The target is a bacterial RNase H type-1 domain-containing protein.

Target sequence: MKYVRVYTDGAIRPEKGVSGLAAVVRDESGQIRHWWSRRAGRMTCNEAEYAAVILALESLRPMQPQEVHVYSDSQVVVQQMRGLATARAPAMRQAQARLRALIVQFEQVTFHHVPREQNRLADALANEVLDGKRGFDG

Starting nanobody, numbered sequentially rather than by an antibody scheme: EVQLVESGGGVVQPGRSLRLSCAASGFTISSYNMHWVRQAPGKGLEWIGNINRDGTTDYNPSLKSLVTISRDDSTNTLYLQMNSLRAEDTAIYYCARVSFGTGNIDYWGKGTLVTVSS

Co-folded model of the target and the binder:
């Protein structure tokens, strides 16, 4: 698979100390090819958004795609990864460093913002794991 | 005509320090997030760290205590200081620019070879 569009979302339930992470791969025609979801521990919203991108790239690495286009409804993630904004919190800087270490293992990775209403499957998968399931792969 | 030219590589003994330079032309380095990346023989690329537009730095946790990234805006030059060099630090070292239109690395230097040999 030469071109990969991956849609990511992170969700949190702070009262329960859990988070849900999801990544959905679509091909050039928009057909779903792969997806991953994971339940994780306590995070902020922004940490969960970064963790979902990390899940996506870790899951894509064995497939050796030539181009990875990451779509997120988080302006924070997109602007920071594009260099338009700077992360200040230590946890966010650590997430960025971990993400940068993954990115160099790919030939090309780009970041794009998508409105939340156009990210509904990733949002649904992230929220589904908050309701007691450990995670799924498809 | 964006160009990145690394220099300062060479043969160095273990335990020594080395400073690499990356001369930038065709753009202002302080307007971009700038990165150092290396590739050891037979290995994939390893991200070393970056300096952000505001001057803050971030590092690969496995290298954090061994490296320092800085820049000199008056000479449009990026630096990588490496200390306590080990044989595993033998690699080609690249500087790289991130496009804020996409977040991709859009320009790479040709690299400078560092060989750590006893």
């Amino acid at each position: 698979m030469k071109y990969v569009r991956v849609y990511t979302d992170g969700a949190i339930r702070p009262e329960k100390g859990v988070s849900g992470l999801a990544a959905v791969v679509r091909d050039e025609s928009g057909q779903i090819r792969h997806w991953w979801s994971r339940r994780a521990g306590r995070m902020t919203c922004n940490e969960a958004e970064y963790a979902a991108v990390i899940l996506a790239l870790e899951s894509l690495r064995p497939m050796q795609p030539q181009e990875v286009h990451v779509y997120s409804d988080s302006q924070v993630v997109v602007q920071q990864m594009r260099g338009l904004a700077t992360a200040r919190a230590p946890a966010m800087r650590q997430a960025q460093a971990r993400l940068r270490a993954l990115i160099v293992q790919f030939e090309q990775v780009t970041f794009h913002h998508v409105p939340r209403e156009q990210n509904r499957l990733a949002d649904a998968l992230a929220n589904e794991v908050l309701d007691g399931k450990r995670g799924f792969d498809g | 005509e964006v160009q990145l030219v690394e220099s300062g590589g060479g043969v160095v003994q273990p335990g020594r320090s080395l400073r690499l330079s990356c001369a930038a032309s065709g753009f202002t380095i302080s307007s971009y997030n700038m990165h150092w990346v290396r590739q050891a023989p037979g290995k994939g690329l390893e991200w070393i760290g970056n300096i952000n537009r505001d001057g803050t730095t971030d590092y690969n946790p496995s290298l954090k205590s061994l490296v320092t990234i800085s820049r000199d805006d008056s000479t449009n030059t990026l630096y990588l200081q490496m200390n306590s060099l080990r044989a595993e630090d033998t690699a080609i070292y690249y500087c790289a620019r991130v496009s804020f239109g996409t977040g991709n690395i859009d320009y790479w230097g040709k690299g400078t070879l560092v060989t750590v040999s006893s």

All structures and binding outcomes here are computed predictions, not measurements.

## Variant 1: S99W

What happens when S99, in the binder's CDR3, becomes tryptophan?

Prediction: S99W is predicted to destabilize the complex severely, so the starting design remains the baseline. The serine only grazes target R82, and the variant cannot be placed reliably on the target. A large ring may not fit here, although there are no new contacts to confirm this.

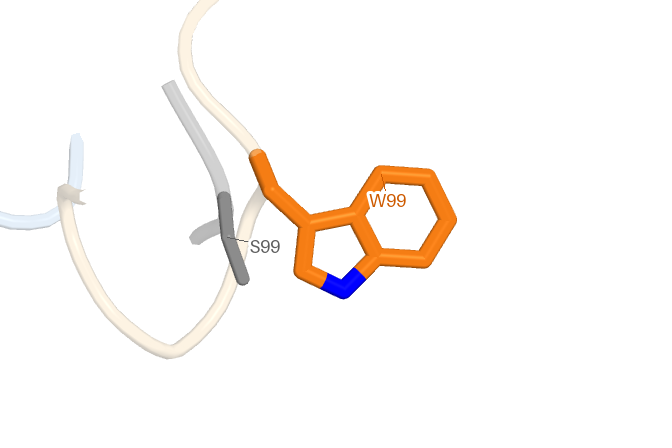
Close-up of S99W, with the old side chain gray and the new one orange; target residues, blue in close-ups, are too distant to appear here. These views use one predicted model apiece and draw its polar contacts as dashes; the text follows the consensus of the predictions, so the two can differ.

## Variant 2: N33Q and S99L

How does the binder fare with N33Q in CDR1 and S99L in CDR3?

Prediction: The modelled interaction gets much weaker, and neither substitution is kept. In the baseline, binder N33 brushes target G83 and binder S99 brushes target R82. With both enlarged, no dependable binding arrangement emerges. Either substitution could be responsible.

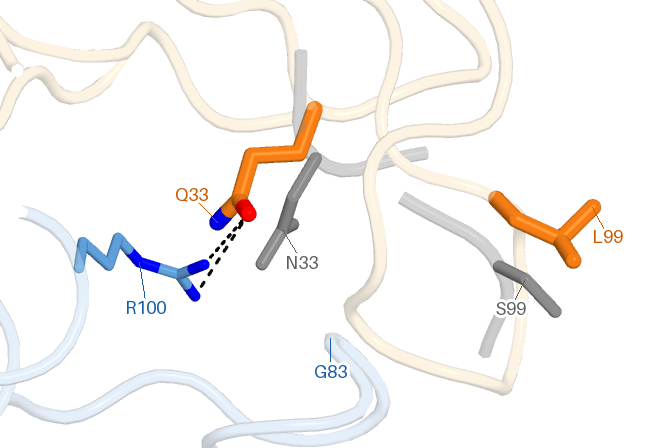
N33Q and S99L, shown with target G83 and R100.

## Variant 3: T102Y

What does an aromatic side chain do in CDR3, as T102Y?

Prediction: Expected affinity is about the same, and the baseline stands. Like threonine, the tyrosine rests against target T110 and forms a backbone-to-backbone hydrogen bond with target F111. It also reaches target H112, but binder N104 loses its hydrogen bond to the backbone of target V109. The gain and loss may offset each other.

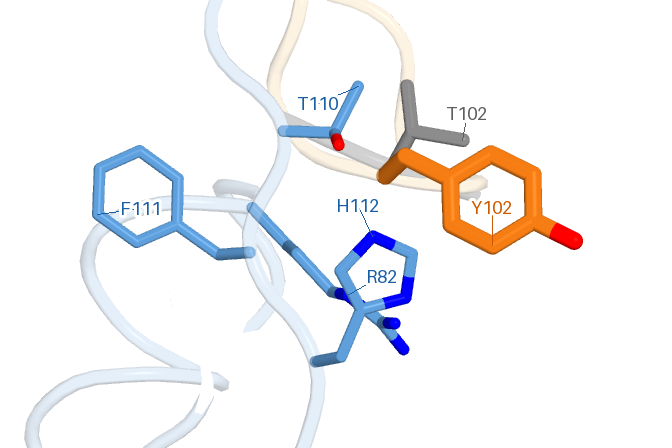
T102Y beside target R82, T110, F111 and H112.

## Variant 4: H35D and T102W

What follows from combining H35D in CDR1 with T102W in CDR3?

Prediction: The pair is predicted to diminish binding sharply and is dropped. Binder H35 originally lies against target R100, while binder T102 meets target T110 and F111. The variant has no trustworthy placement. Since position 102 tolerates tyrosine, suspicion leans toward the short, charged aspartate, but neither substitution is tested alone.

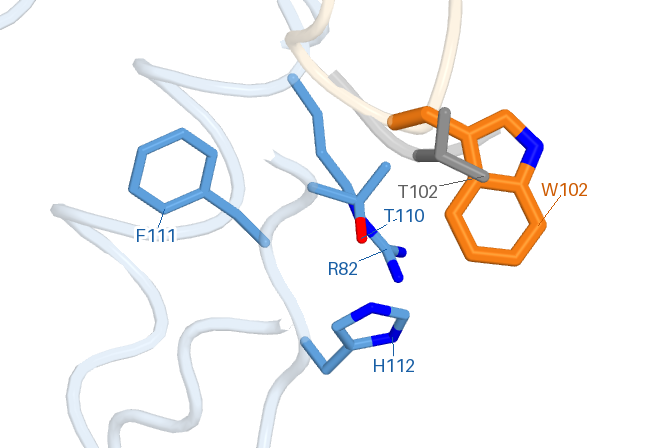
T102W with target R82, T110, F111 and H112.

## Variant 5: G101E

How does the complex respond when G101E gives a CDR3 glycine an acidic side chain?

Prediction: G101E is predicted to boost binding greatly and enters the baseline. Its backbone hydrogen bond to target R82 persists, and binder N104 gains packing against target V109. No salt bridge appears for the glutamate, so the contacts explain little of so large an effect. Replacing flexible glycine may help hold the loop in shape.

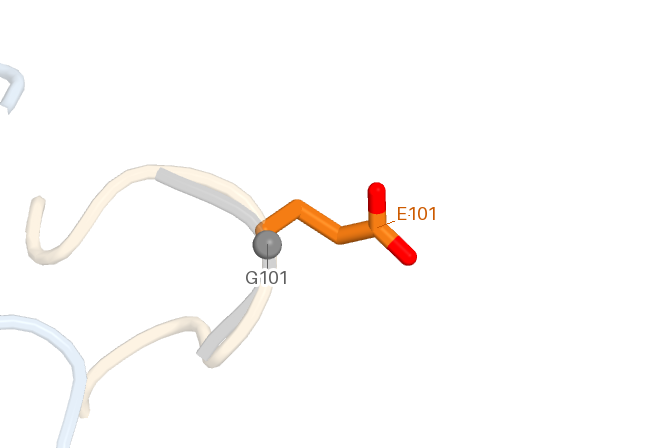
Close-up of G101E, with no target residue near enough to be drawn.

## Variant 6: D54S and F100D

With E101 in place, what is the effect of D54S in CDR2 and F100D in CDR3?

Prediction: These substitutions are expected to reduce affinity drastically, leaving the baseline as it is. They remove the carboxylate that pairs binder D54 with target R88 and the binder F100 ring that covers target G83 and L84. No reliable complex results. Aspartate plausibly makes a poor neighbor for leucine, though the lost salt bridge could matter too.

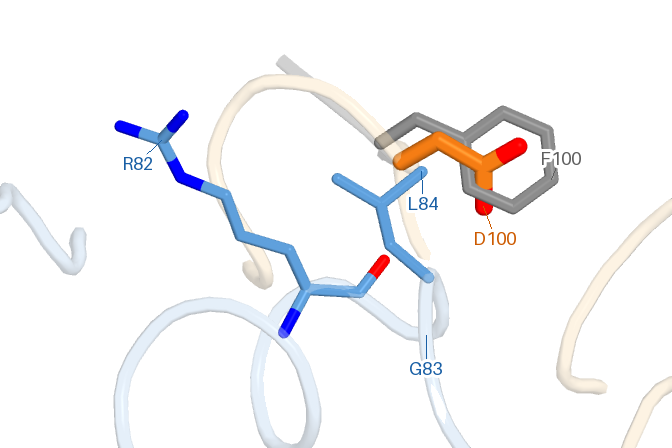
F100D, with the variant laid onto the baseline's pose beside target R82, G83 and L84.

## Variant 7: S99K and F100L

What do the adjacent CDR3 substitutions S99K and F100L do?

Prediction: Together they are predicted to destabilize the complex strongly, and both are discarded. Binder S99 skims target R82 and binder F100 sits against target G83 and L84, but where their replacements lie is uncertain. This is another poor result with a larger residue at 99, suggesting limited room there, although F100L may contribute.

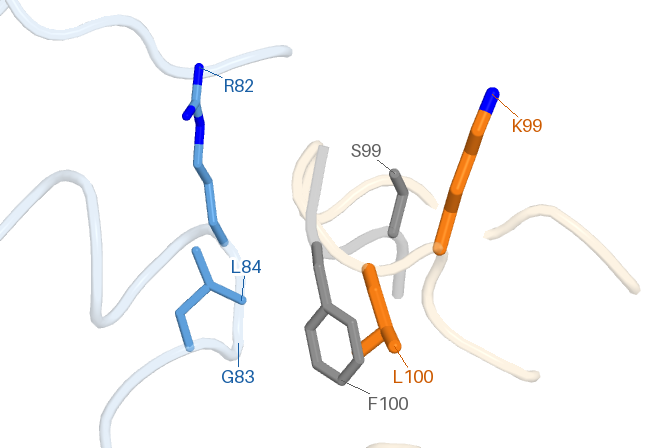
S99K and F100L near target R82, G83 and L84.

## Variant 8: D54E and E101I

How does D54E in CDR2, paired with E101I in CDR3, compare with the baseline?

Prediction: The modelled interaction gets weaker, so the binder keeps D54 and E101. Glutamate at 54 preserves the salt bridge to target R88 and adds a hydrogen bond to target T86. Isoleucine retains the backbone hydrogen bond to target R82, and binder D58 gains packing against target R93. These contacts do not explain the decline.

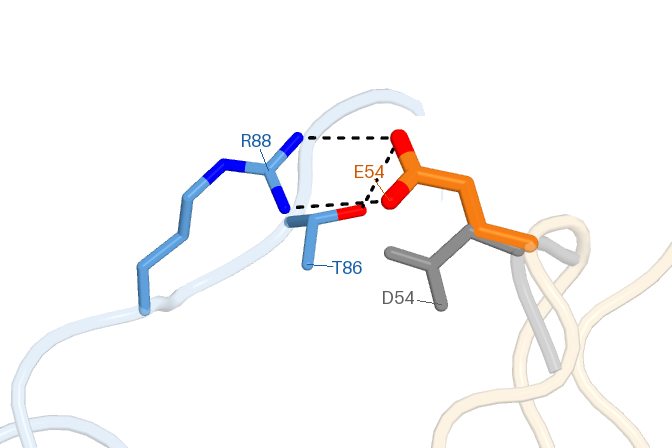
D54E with target T86 and R88.

## Variant 9: V98W and T102M

What comes of enlarging two CDR3 residues through V98W and T102M?

Prediction: The combination is predicted to diminish binding greatly and is not retained. Valine at 98 only skirts target M81, R82 and R100, whereas tryptophan presses against target R82, R100 and I103 and hydrogen-bonds to the R82 backbone. Methionine at 102 touches target Q108 as well as T110 but loses the backbone pairing with target F111.

Elsewhere, binder H35 loses its packing against target R100, binder R53 its hydrogen bond to target G83, and binder D54 its salt bridge to target R88. The added bulk may make local contacts at the cost of unseating the wider interface.

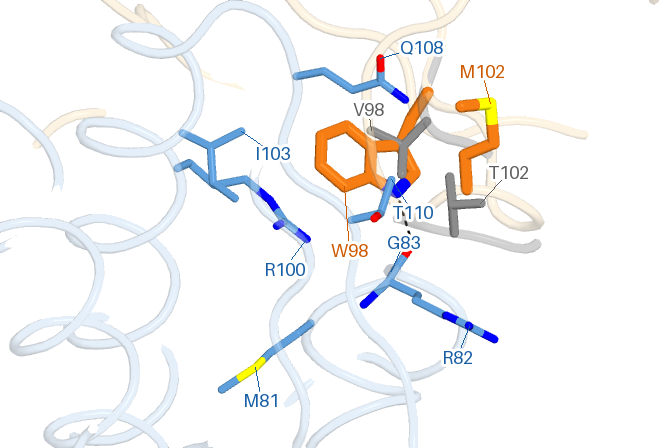
V98W and T102M among target residues including R82, R100, I103, Q108 and T110.

## Variant 10: N104R

What does a long, basic side chain do in CDR3, as N104R?

Prediction: Modelled binding is essentially unchanged, and the baseline keeps N104. Asparagine contacts target Q108 and V109 and hydrogen-bonds to the V109 backbone. Arginine gives up that bond and lies along target Q108 and T110, where packing by its long chain may compensate.

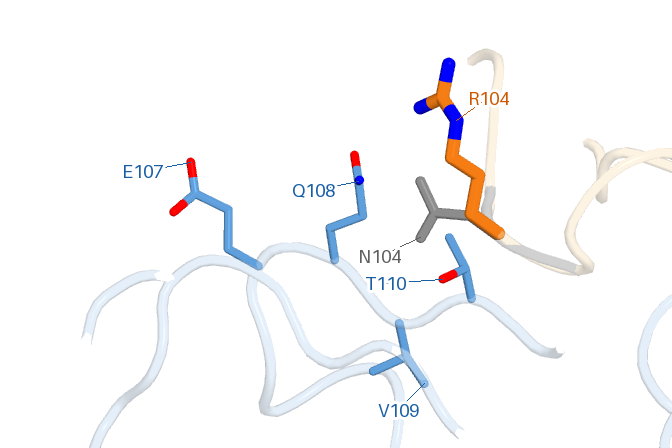
N104R alongside target E107, Q108, V109 and T110.

## Variant 11: G103M

What happens when another CDR3 glycine gains a side chain, through G103M?

Prediction: G103M is expected to reduce affinity steeply, so the glycine stays. Its backbone hydrogen-bonds to target R100, while the methionine variant finds no convincing fit. This position probably needs either glycine's small size or a backbone shape that other residues adopt poorly.

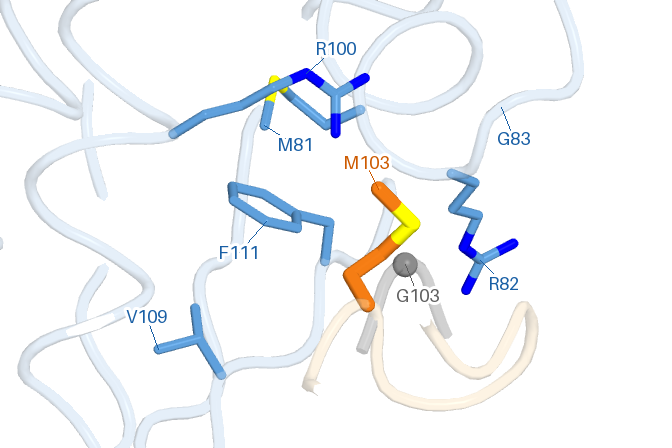
G103M with target M81, R82, G83, R100, V109 and F111.

## Variant 12: V98T and F100K

How does a more polar CDR3, carrying V98T and F100K, perform?

Prediction: The pair is predicted to stabilize the complex, and both substitutions join the baseline. Threonine settles against target R82, which valine hardly reaches. Lysine keeps phenylalanine's contact with target L84, presumably through its hydrocarbon stem, but not the one with target G83. Binder N104 also gains a backbone-to-backbone hydrogen bond with target V109. This variant alone cannot divide the credit.

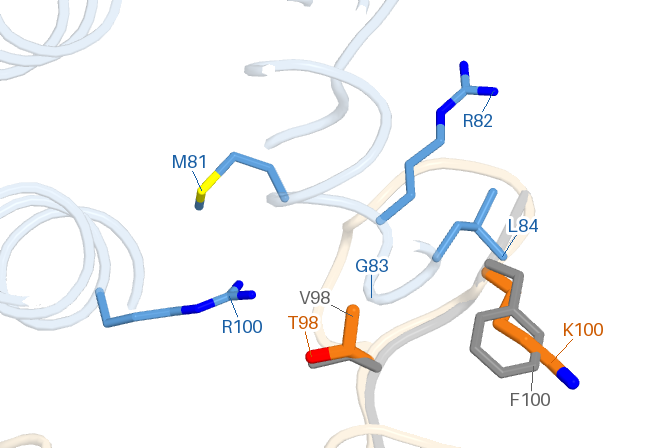
V98T and F100K with target M81, R82, G83, L84 and R100.

## Variant 13: T98V

What if T98V restores valine in CDR3 while binder K100 stays?

Prediction: The reversal is predicted to diminish binding, so T98 is kept. Packing against target R82 fades to a light touch on target M81 and R82, and binder N104 loses its backbone pairing with target V109. This isolates a benefit of threonine in this baseline. As the two side chains are similar in size, the hydroxyl probably suits these polar surroundings better than a methyl group.

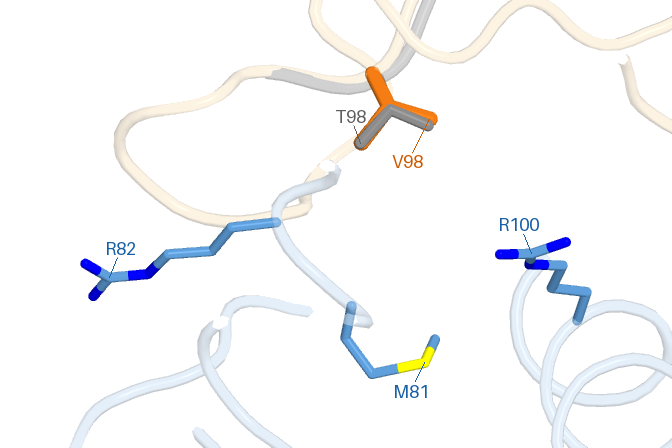
T98V near target M81, R82 and R100.

## Variant 14: D54N and Y59V

What is the result of making D54N and Y59V together in CDR2?

Prediction: The modelled interaction gets far weaker, and the baseline holds. Neutral asparagine rests against target T86 in place of aspartate's salt bridge to target R88. Binder Y59 has marginal contact with target A97, and valine has no consistent partner. Binder G103 gains a backbone hydrogen bond to target R100, evidently too little to compensate. The lost charge, or lost support for the loop from tyrosine, could be the cause.

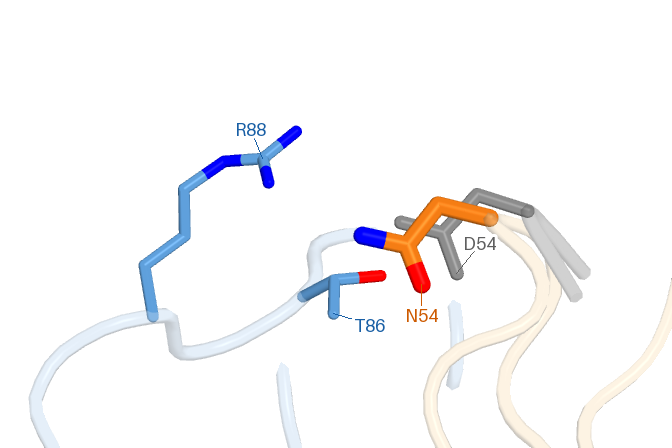
D54N beside target T86 and R88.

## Variant 15: N33Y

How does the CDR1 substitution N33Y affect the complex?

Prediction: The predicted stability hardly moves, and N33Y is not carried forward. Asparagine lightly touches target G83 and R100. Tyrosine lies against target G83 and hydrogen-bonds to the backbone of target A85, while binder D58 gains packing against target R93. Why these additions bring no advantage is unclear from the contacts.

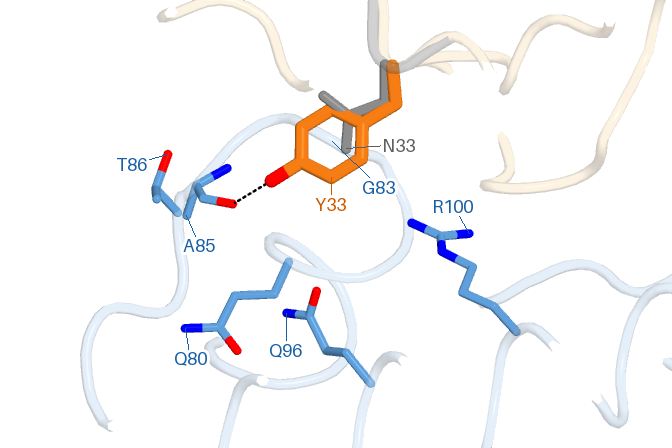
N33Y with target Q80, G83, A85, T86, Q96 and R100.

## Variant 16: K100P

What does proline do within CDR3, as K100P?

Prediction: K100P is expected to leave affinity about level, and the baseline keeps lysine. Both residues rest against target L84. That suggests nonpolar contact matters more here than positive charge, and that the loop can accommodate proline's restricted backbone.

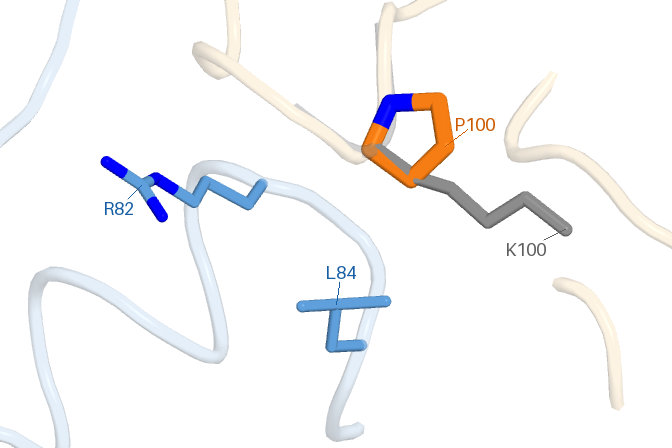
K100P next to target R82 and L84.

## Variant 17: T98R and N104S

How does the binder respond to T98R and N104S, both in CDR3?

Prediction: The substitutions are predicted to destabilize the complex markedly and are set aside. In the baseline, binder T98 meets target R82, and binder N104 contacts target Q108 and hydrogen-bonds with target V109. The variant's position on the target is unresolved. Arginine at 98 might crowd and repel target R82 and R100, while serine may be too short to replace asparagine.

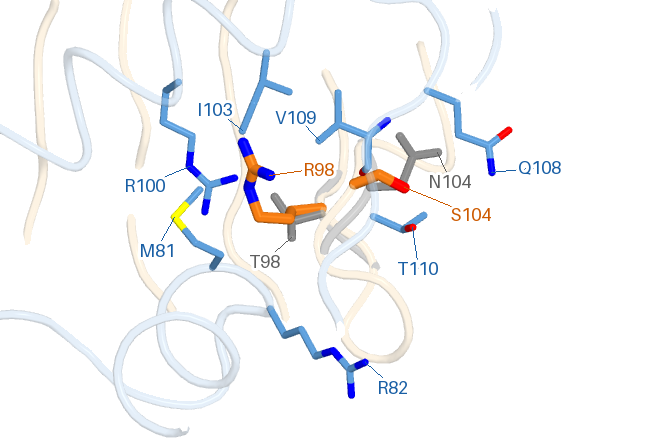
T98R and N104S, with the variant laid onto the baseline's pose near target residues including R82, R100, Q108 and V109.

## Variant 18: N33D and R53Y

What happens with N33D in CDR1 and R53Y in CDR2?

Prediction: The pair is expected to enhance affinity and becomes part of the baseline. Arginine at 53 touches target L84 and hydrogen-bonds to the backbone of target G83 and L84; tyrosine instead lies across target G83, L84 and A85. Aspartate at 33, like asparagine, only grazes target G83 and R100, and now Q80 too. Binder D54 gains a hydrogen bond to target T86, and binder D58 gains packing against target R93.

A flat ring may suit this target loop, and a less positive binder may suit the arginine-rich site. Neither substitution can be credited alone.

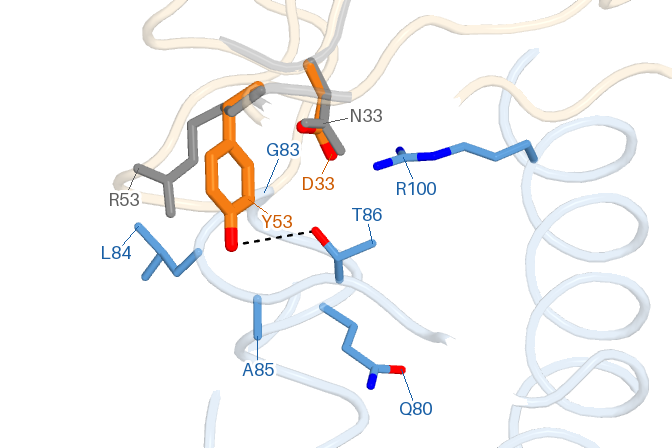
N33D and R53Y with target Q80, G83, L84, A85, T86 and R100.

## What the predictions favor

The best design overall is variant 18, carrying N33D, R53Y, V98T, F100K and G101E. Its modelled interaction is much stronger than that of the starting design, and its interface is predicted with confidence.

Final sequence: EVQLVESGGGVVQPGRSLRLSCAASGFTISSYDMHWVRQAPGKGLEWIGNINYDGTTDYNPSLKSLVTISRDDSTNTLYLQMNSLRAEDTAIYYCARTSKETGNIDYWGKGTLVTVSS

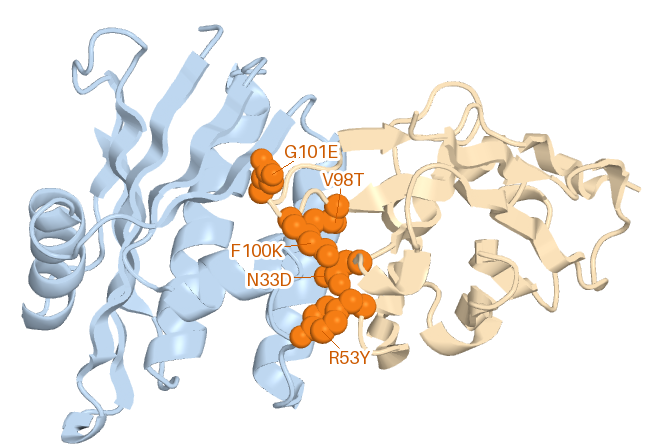
The whole final complex, with the target pale blue, the binder pale orange and side chains that differ from the start as orange spheres.

Against the target's helical patch at A97, R100, A101 and V104, the modelled interface relies on nonpolar and aromatic packing from binder H35, V37, L45 and W47. Binder T57 and D58 hold target R93 through a backbone hydrogen bond and a salt bridge. Of these binder positions, only 35 is varied, so alternatives remain largely unexplored.

Along the target loop from G83 to T86, the predictions favor binder Y53, together with D33, and an aspartate at 54, though every replacement there comes with a second substitution. Binder position 100 appears to need hydrocarbon surface against target L84, which phenylalanine, lysine and proline all supply.

Elsewhere in CDR3, they favor a small, polar threonine at 98 against target R82 and glutamate over glycine at 101. Binder T102 and N104 pair through their backbones with the target strand at F111 and V109, with tyrosine tolerated at 102 and arginine at 104.

The predictions argue against enlarging binder S99 or G103 and, on the weaker evidence of paired substitutions, against bulk at 98 or aspartate at 35 or 100. Overall, they favor side chains that preserve the close fit of CDR3, since extra contacts alone do not reliably improve predicted binding.